# Fitting a minibinder to an exposed helix of a GIY-YIG nuclease

This site posed a mixed chemical problem: a binder had to cover an aromatic ring and several small hydrophobic groups while accommodating the arginines, lysines and loop backbone around them. The target was a GIY-YIG nuclease family protein from Vibrionaceae, possibly a single domain of it, and the binder was a helical minibinder of 74 residues. All structures and binding outcomes here were predicted from modelled interfaces, and none was measured.

Target sequence: MNFNYLIYKITRKSDGKHYVGVTRRALDVRVSFHWTEAKVKGVNPNGLAVALRTARQNGQKFEDCFNAKVLEEIVCNKNYALERERFYVENLGTMAPNGFNIQPGGSSAGAIENG

Starting binder: SKEKLFKENPEFAGLSPEAKEVVASMFITMQAFPPEEQEEFKARFHAAFKKNRGKSEEVLLEELFKVFKLFIED

The predicted pose of the binder on its target:
């Protein structure tokens, strides 16, 4: 099944660290999700959720500390979108401790079609 | 609106101010979704709320957030 996917990047302004993610939703909806997640105690943190929670605890707004942008927009199946996400995680070096991604980036090249 | 949400859902009145803000944020975000997805979210949210009412507020919010996550992720 194909959807319109956004591969996006959230960058912390203070040190340039990145988080890469994928969504079928508008970027601002996805940002709102991340910011809401940071408010919920006991949610299993990823590196991004911890960073957002820290900013919130310091009385800061998302836009004061972070920016978000679309890296790629593509109509594809989920497996292909995940492969594109892994490409950016690897290419931009976004795995912890150098970035906010916790799941390892794959070294897979090319598209994996899943019909 | 936030006021309309809590007026129409009196069962949410017992939530702390912080939990009310989290719930309101979820419902406001879902307004960007197609009407059929909004209705499904409401149904699942209310079911999760009822199922977890006797639990701590932290556990309740985690379960409600899981419902929200279904509509945002994947």
């Amino acid at each position: 099944m194909n959807f319109n996917y956004l591969i996006y990047k959230i960058t912390r302004k203070s040190d340039g660290k990145h988080y890469v993610g994928v969504t079928r939703r508008a970027l601002d909806v996805r940002v709102s999700f991340h910011w809401t997640e940071a408010k919920v105690k006991g949610v299993n943190p990823n590196g991004l959720a911890v960073a957002l929670r820290t900013a919130r605890q310091n009385g800061q707004k998302f836009e004061d500390c972070f920016n978000a942008k679309v890296l790629e927009e593509i109509v594809c199946n989920k497996n292909y979108a995940l492969e594109r996400e892994r490409f950016y995680v690897e290419n931009l070096g976004t795995m912890a401790p150098n970035g906010f991604n916790i799941q390892p980036g794959g070294s897979s090249a090319g598209a994996i079609e899943n019909g | 609106s936030k006021e309309k949400l809590f007026k129409e859902n009196p069962e949410f009145a017992g939530l702390s101010p912080e939990a009310k803000e989290v719930v309101a944020s979820m419902f406001i975000t879902m307004q960007a979704f197609p009407p059929e997805e909004q209705e499904e979210f409401k149904a699942r949210f209310h079911a999760a709320f009822k199922k977890n009412r006797g639990k701590s507020e932290e556990v309740l919010l985690e379960e409600l957030f899981k419902v929200f996550k279904l509509f945002i992720e994947d």

In the starting model, the binder's fourth helix laid Phe65, Phe68, Lys69 and Ile72 against target Phe33, which projected from a helix. The binder's second helix added Val22, Met26 and Thr29 along the same target helix. Target loops flanked the site, one carrying Arg24 and Arg25, the other running from Val40 to Val43.

A script chose the swaps. Each mutant was built from the running best and compared with it, and only improvements were carried forward.

## The second helix and the C-terminal end

Predicted affinity after p.Ser25Asn and p.Ala32Leu was greatly reduced. Both positions lay in the binder's second helix, where Ser25 had brushed target Thr36 and Lys39, and Ala32 had grazed target Val29. The mutant could not be placed reliably on the target. Larger side chains may have crowded a close approach between helices, but neither swap was tested alone.

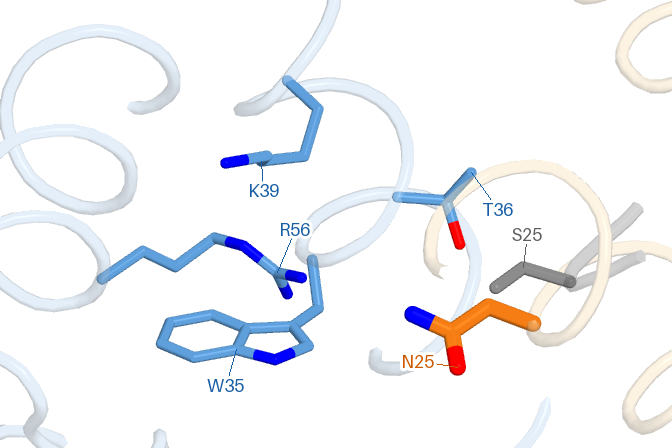
The p.Ser25Asn swap near target Trp35, Thr36, Lys39 and Arg56, with the old side chain gray, the new one orange and target residues blue. The close-ups each come from a single predicted structure, whose polar contacts are dashed; the text goes by what most predictions agree on, which may be fewer bonds.

The pair p.Glu73Trp and p.Asp74Glu, compared with the running best, was predicted to reduce affinity. At the end of the fourth helix, binder Glu73 had formed a salt bridge with target Arg30 and leaned on target Phe33, while the terminal Asp74 only skimmed target Arg24. Tryptophan cannot replace that charge pairing, which is a plausible explanation, although the mutant gave no dependable bound model to check it against.

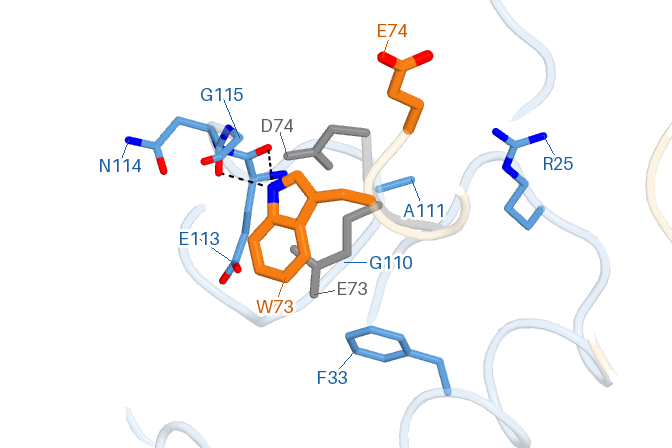
The p.Glu73Trp and p.Asp74Glu swaps, with target Arg25, Phe33 and residues of the target's C-terminal tail.

## The flanking loops and the patch between them

Together, p.Glu58Asp and p.Glu62Gln in the binder's fourth helix were expected to raise affinity greatly. Glu58 had lacked a steady partner, and Asp58 made only slight contact with target Lys41. Position 62 changed more: the glutamate had rested against target Gly42, whereas glutamine hydrogen-bonded to the backbone of target Lys41 and lay against Val43. An amide can donate a hydrogen bond to a backbone carbonyl, which a carboxylate cannot, so glutamine may have suited this loop better. The credit belonged to the pair, and both swaps entered the running best.

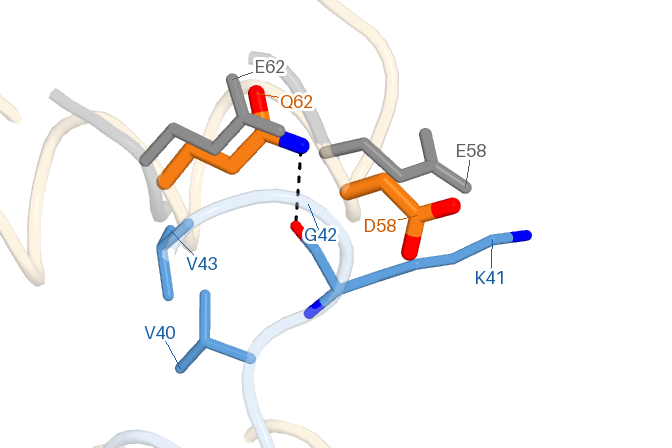
The p.Glu62Gln and p.Glu58Asp swaps beside target Val40, Lys41, Gly42 and Val43.

There was reason to expect that p.Phe33Asp with p.Glu37Pro made binding much weaker. The binder's own Phe33, in a loop, had covered target Arg25 and Val29, and binder Glu37, in the third helix, had just reached that arginine. No trustworthy complex emerged for the mutant. Aspartate removed a broad nonpolar face and proline restricted the backbone, so either could have been responsible.

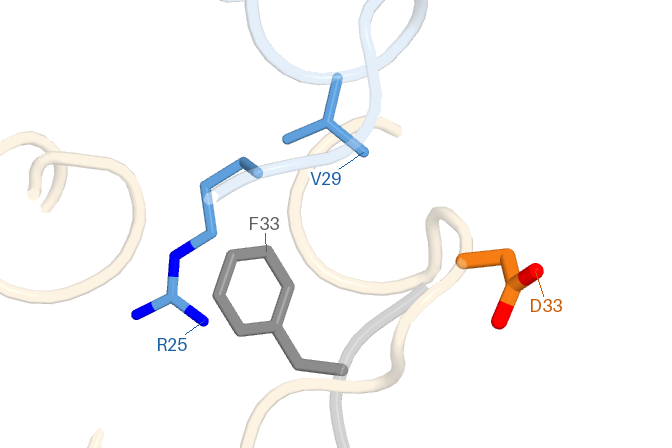
The p.Phe33Asp swap, with the mutant laid onto the earlier design's pose beside target Arg25 and Val29.

Carrying p.Ala32Asn and p.Gln62Asp, the binder formed a modelled interaction far weaker than that of the running best. Binder position 32 stayed peripheral, with asparagine grazing target Asp28 as well as Val29. Binder Asp62 lost the hydrogen bond to target Lys41 and the contact with Val43, managing only a light touch on Val40. This fitted the idea that the loop preferred a longer, neutral hydrogen-bond donor, though a cost from Asn32 could not be excluded.

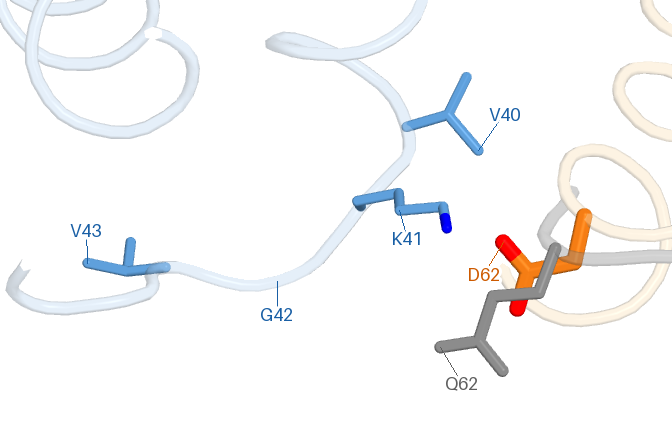
The p.Gln62Asp swap beside the target loop from Val40 to Val43.

Computed affinity after p.Phe65Gly fell sharply. From the fourth helix, binder Phe65 had spanned target Phe33, Thr36, Glu37, Val40 and Val43, bridging the helix and the adjoining loop. With glycine, the binding geometry became uncertain. Removing the ring probably emptied the middle of the interface, and glycine may also have loosened the binder's helix.

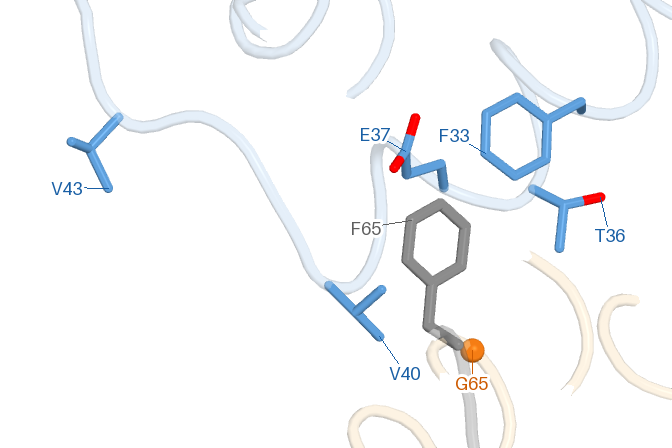
The p.Phe65Gly swap among target Phe33, Thr36, Glu37, Val40 and Val43.

## The rim of the interface

Relative to the running best, p.Phe71Ile was predicted to enhance affinity, and it was kept. Late in the fourth helix, this position hydrogen-bonded to target Arg25 through its backbone both before and after the swap. The new contact came from its neighbor, binder Ile72, whose backbone now also bonded to that arginine. The effect therefore seemed indirect, perhaps because the smaller hydrophobic side chain let the helix end settle differently.

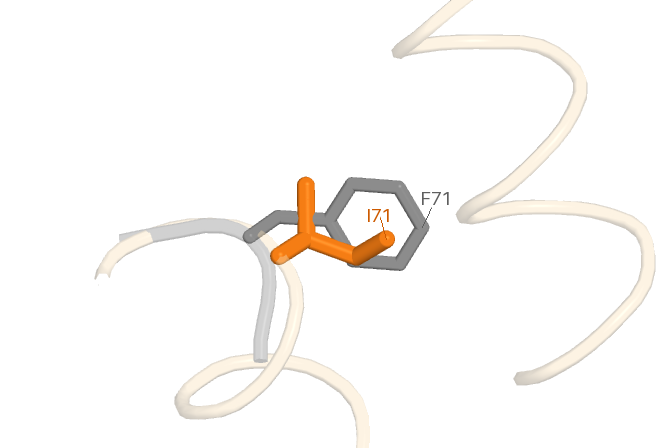
The p.Phe71Ile swap, with no target residue close enough to be drawn.

The swaps p.Glu21His and p.Glu37Asp were expected to lower affinity substantially. Binder position 21, in the second helix, remained in marginal contact with target Lys39. Binder Glu37 by now formed a salt bridge with target Arg25, whereas Asp37 had no lasting partner. Aspartate has the same charge but is one methylene shorter, so it may have lacked the reach. A new salt bridge from binder Glu18 to target Arg56 did not rescue the pair.

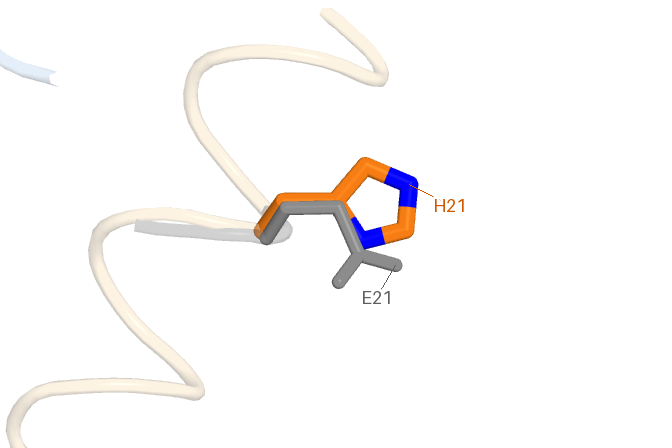
The p.Glu21His swap, with no target residue within drawing distance.

There was reason to expect much weaker binding from p.Asp58Leu. Locally, leucine replaced a faint contact with target Lys41 by packing against Gly42 and Val43, but the whole binder shifted. Binder Leu61 settled on target Val40, and binder Gln62 moved its hydrogen bond from the backbone of target Lys41 to that of Gly42. Meanwhile, binder Met26 and Thr29 came away from target Thr36 and Ser32, respectively. The extra grip on the loop apparently cost more along the helix than it gained.

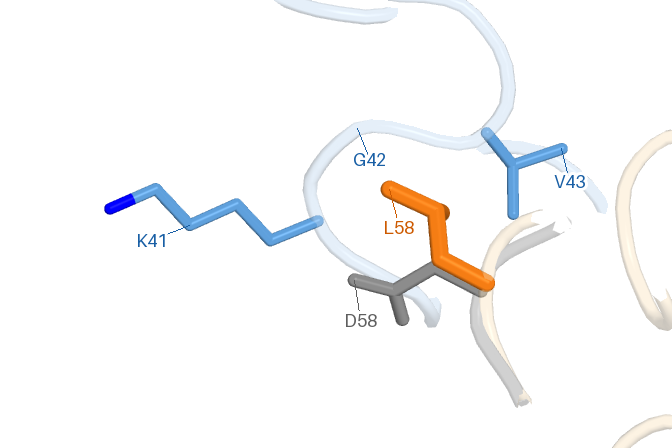
The p.Asp58Leu swap near target Lys41, Gly42 and Val43, with the old binder laid onto the new pose.

With p.Leu61Phe, the binder's predicted interaction was far weaker than that of the running best. Leu61, in the fourth helix, had only brushed target Val40, and the mutant had no well-defined bound arrangement. The rigid ring might have crowded the loop or the binder's own core, but the contacts did not establish a cause.

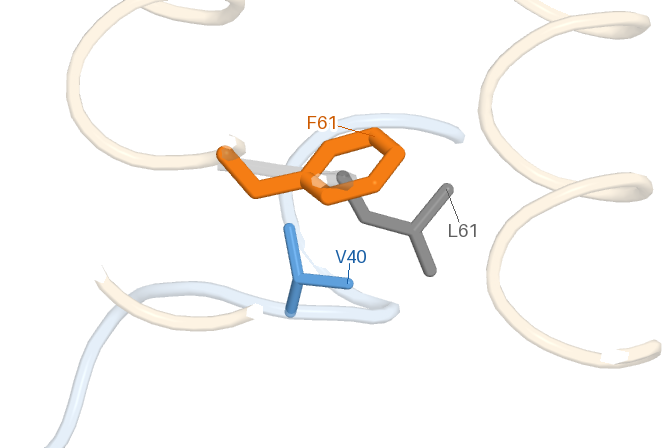
The p.Leu61Phe swap next to target Val40.

## The binder's aromatic contacts

Modelled affinity after p.Phe33Gln was essentially unchanged, so the running best kept its phenylalanine. Glutamine in this binder loop exchanged the ring's packing against target Arg25 and Val29 for a hydrogen bond to Arg25. Elsewhere, binder Ser25 switched its hydrogen bond from target Lys39 to Thr36, and binder Glu73 gained contact with target Phe33. Arginine offers both a flat surface and hydrogen-bond donors, which may explain why two such different side chains served equally well.

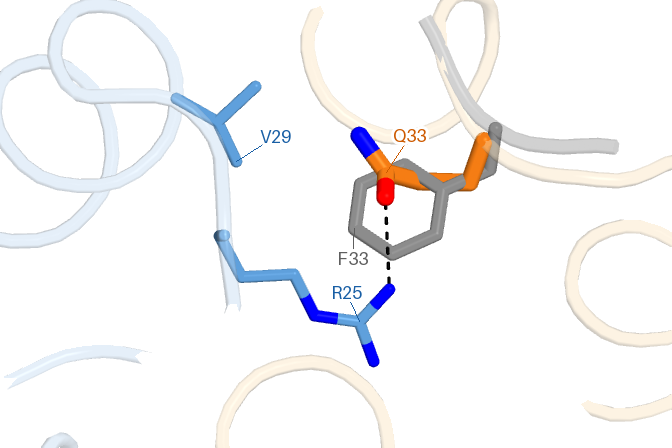
The p.Phe33Gln swap beside target Arg25 and Val29.

Combining p.Phe33Gln with p.Phe65Asn was predicted to reduce affinity greatly against the running best. Binder Gln33 again bonded to target Arg25, also resting against it, and binder Ser25 again released target Lys39. Because p.Phe33Gln alone had been neutral, the loss pointed to position 65. Asn65 hydrogen-bonded to target Glu37 and still met Val40, but abandoned target Phe33, Thr36 and Val43. Even with a new salt bridge from binder Lys69 to target Glu37, polar contacts seemed unable to replace the ring's coverage.

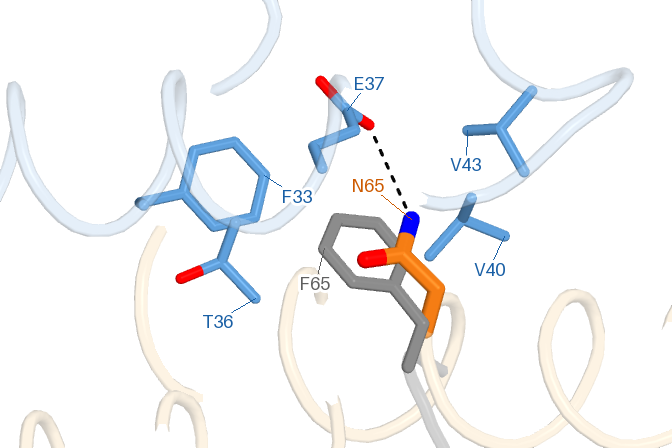
The p.Phe65Asn swap facing target Phe33, Thr36, Glu37, Val40 and Val43.

On its own, p.Phe65Val in the binder was expected to lower affinity. Valine retained target Glu37 and Val40 but fell short of target Phe33, Thr36 and Val43. Binder Val22 and Leu61 closed in on target Val40, and binder Thr29 bonded to target Ser32, while binder Ser25 lost its bond to target Lys39. The penalty was milder than those seen with glycine or asparagine, suggesting that hydrophobic character helped but size also mattered.

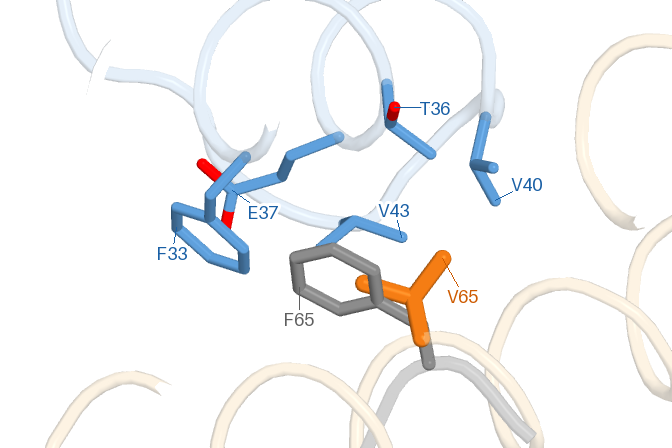
The p.Phe65Val swap with target Phe33, Thr36, Glu37, Val40 and Val43.

## The binder's tail and outer surface

There was reason to expect that p.Ile71Glu made binding weaker. The backbone hydrogen bond from binder position 71 to target Arg25 survived. Binder Ser25 traded target Lys39 for Thr36, but that had also happened in a neutral mutant, so the contacts did not explain the loss. Possibly isoleucine supported the end of the binder's helix better than a charged side chain did.

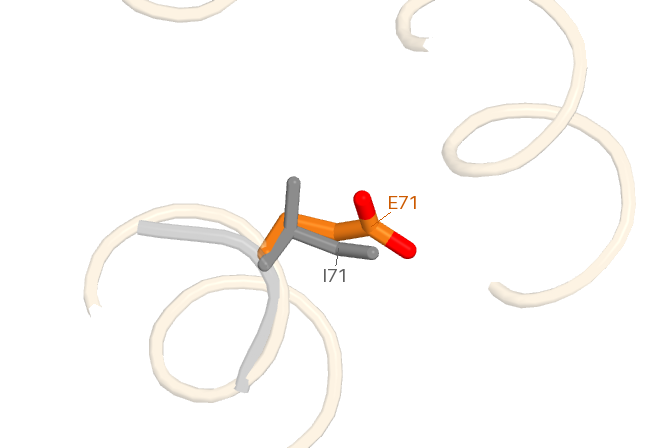
The p.Ile71Glu swap, with no target residue near enough to appear.

Carrying p.Ile72Val and p.Asp74Gln, the binder formed a predicted interaction stronger than that of the running best, and both swaps were retained. Like its predecessor, binder Val72 lay against target Phe33 and bonded through its backbone to target Arg25. The terminal Gln74 likewise kept the backbone bonds to target Arg24 and Arg25 that Asp74 had by then acquired. The only new contact was a distant hydrogen bond from binder Ser25 to target Thr36. A subtle change in seating may have helped, and the tail evidently did not need an acidic side chain at position 74 to engage these arginines.

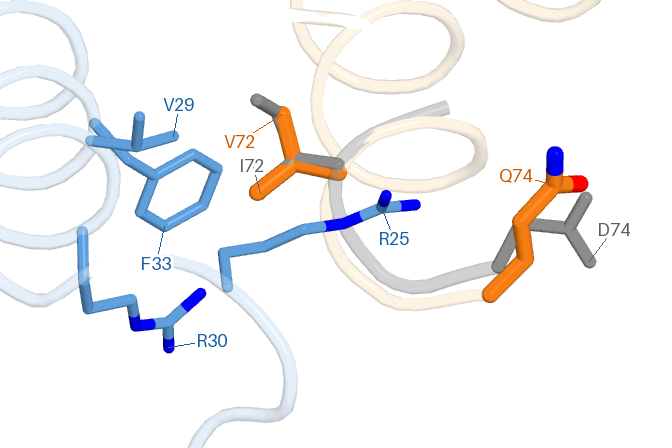
The p.Ile72Val and p.Asp74Gln swaps near target Arg25, Val29, Arg30 and Phe33.

Predicted affinity after p.Lys50Arg and p.Val59Lys stayed about the same, and neither swap was kept. These positions, in the binder's third and fourth helices, made no persistent contact with the target before or after, which probably explained why even an added charge had little effect.

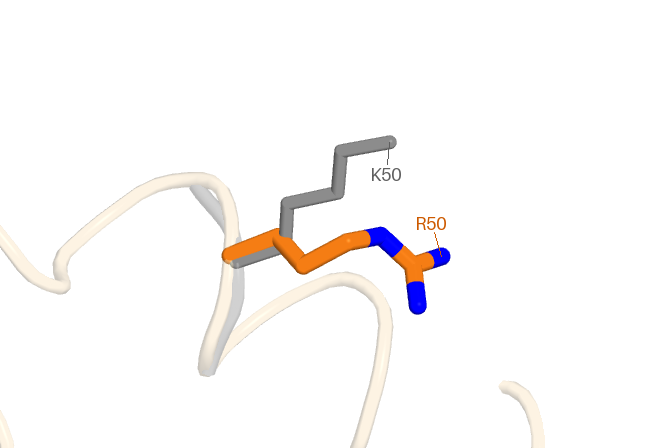
The p.Lys50Arg swap, with no target residue close enough to be shown.

## The whole interface

The overall best carried p.Glu58Asp, p.Glu62Gln, p.Phe71Ile, p.Ile72Val and p.Asp74Gln. It was predicted to bind far better than the starting binder, and its interface was modelled with confidence.

Final binder: SKEKLFKENPEFAGLSPEAKEVVASMFITMQAFPPEEQEEFKARFHAAFKKNRGKSEDVLLQELFKVFKLIVEQ

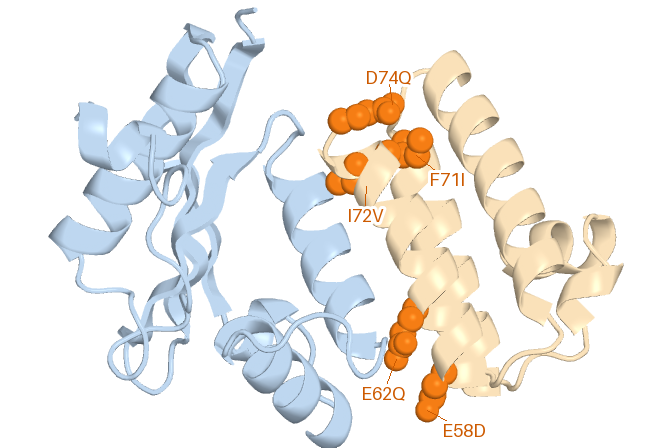
The whole final complex, with the target pale blue, the binder pale orange and side chains that differ from the start as orange spheres.

At the center, the predictions favored a large hydrophobic side chain at binder position 65, where phenylalanine reached from target Phe33 to Val40 and Val43 and outranked every replacement tried. Binder Phe68, Lys69 and Val72 completed the cover over target Phe33. At the target's Lys41 loop, the favored combination was Gln62, a neutral donor able to reach the backbone, together with Asp58.

On the arginine side, the models favored glutamates at binder positions 37 and 73, paired with target Arg25 and Arg30, although both were varied only in double mutants. The binder's tail held target Arg24 and Arg25 through its backbone and did best with Ile71, Val72 and Gln74. Binder position 33 accepted either phenylalanine or glutamine.

The predictions argued against small or polar residues at binder position 65, glutamate at 71, and added hydrophobic bulk at 58 or 61. With less certainty, because those swaps came in pairs, they also disfavored acids at 33 and 62 and larger replacements for the binder's Ser25 and Ala32.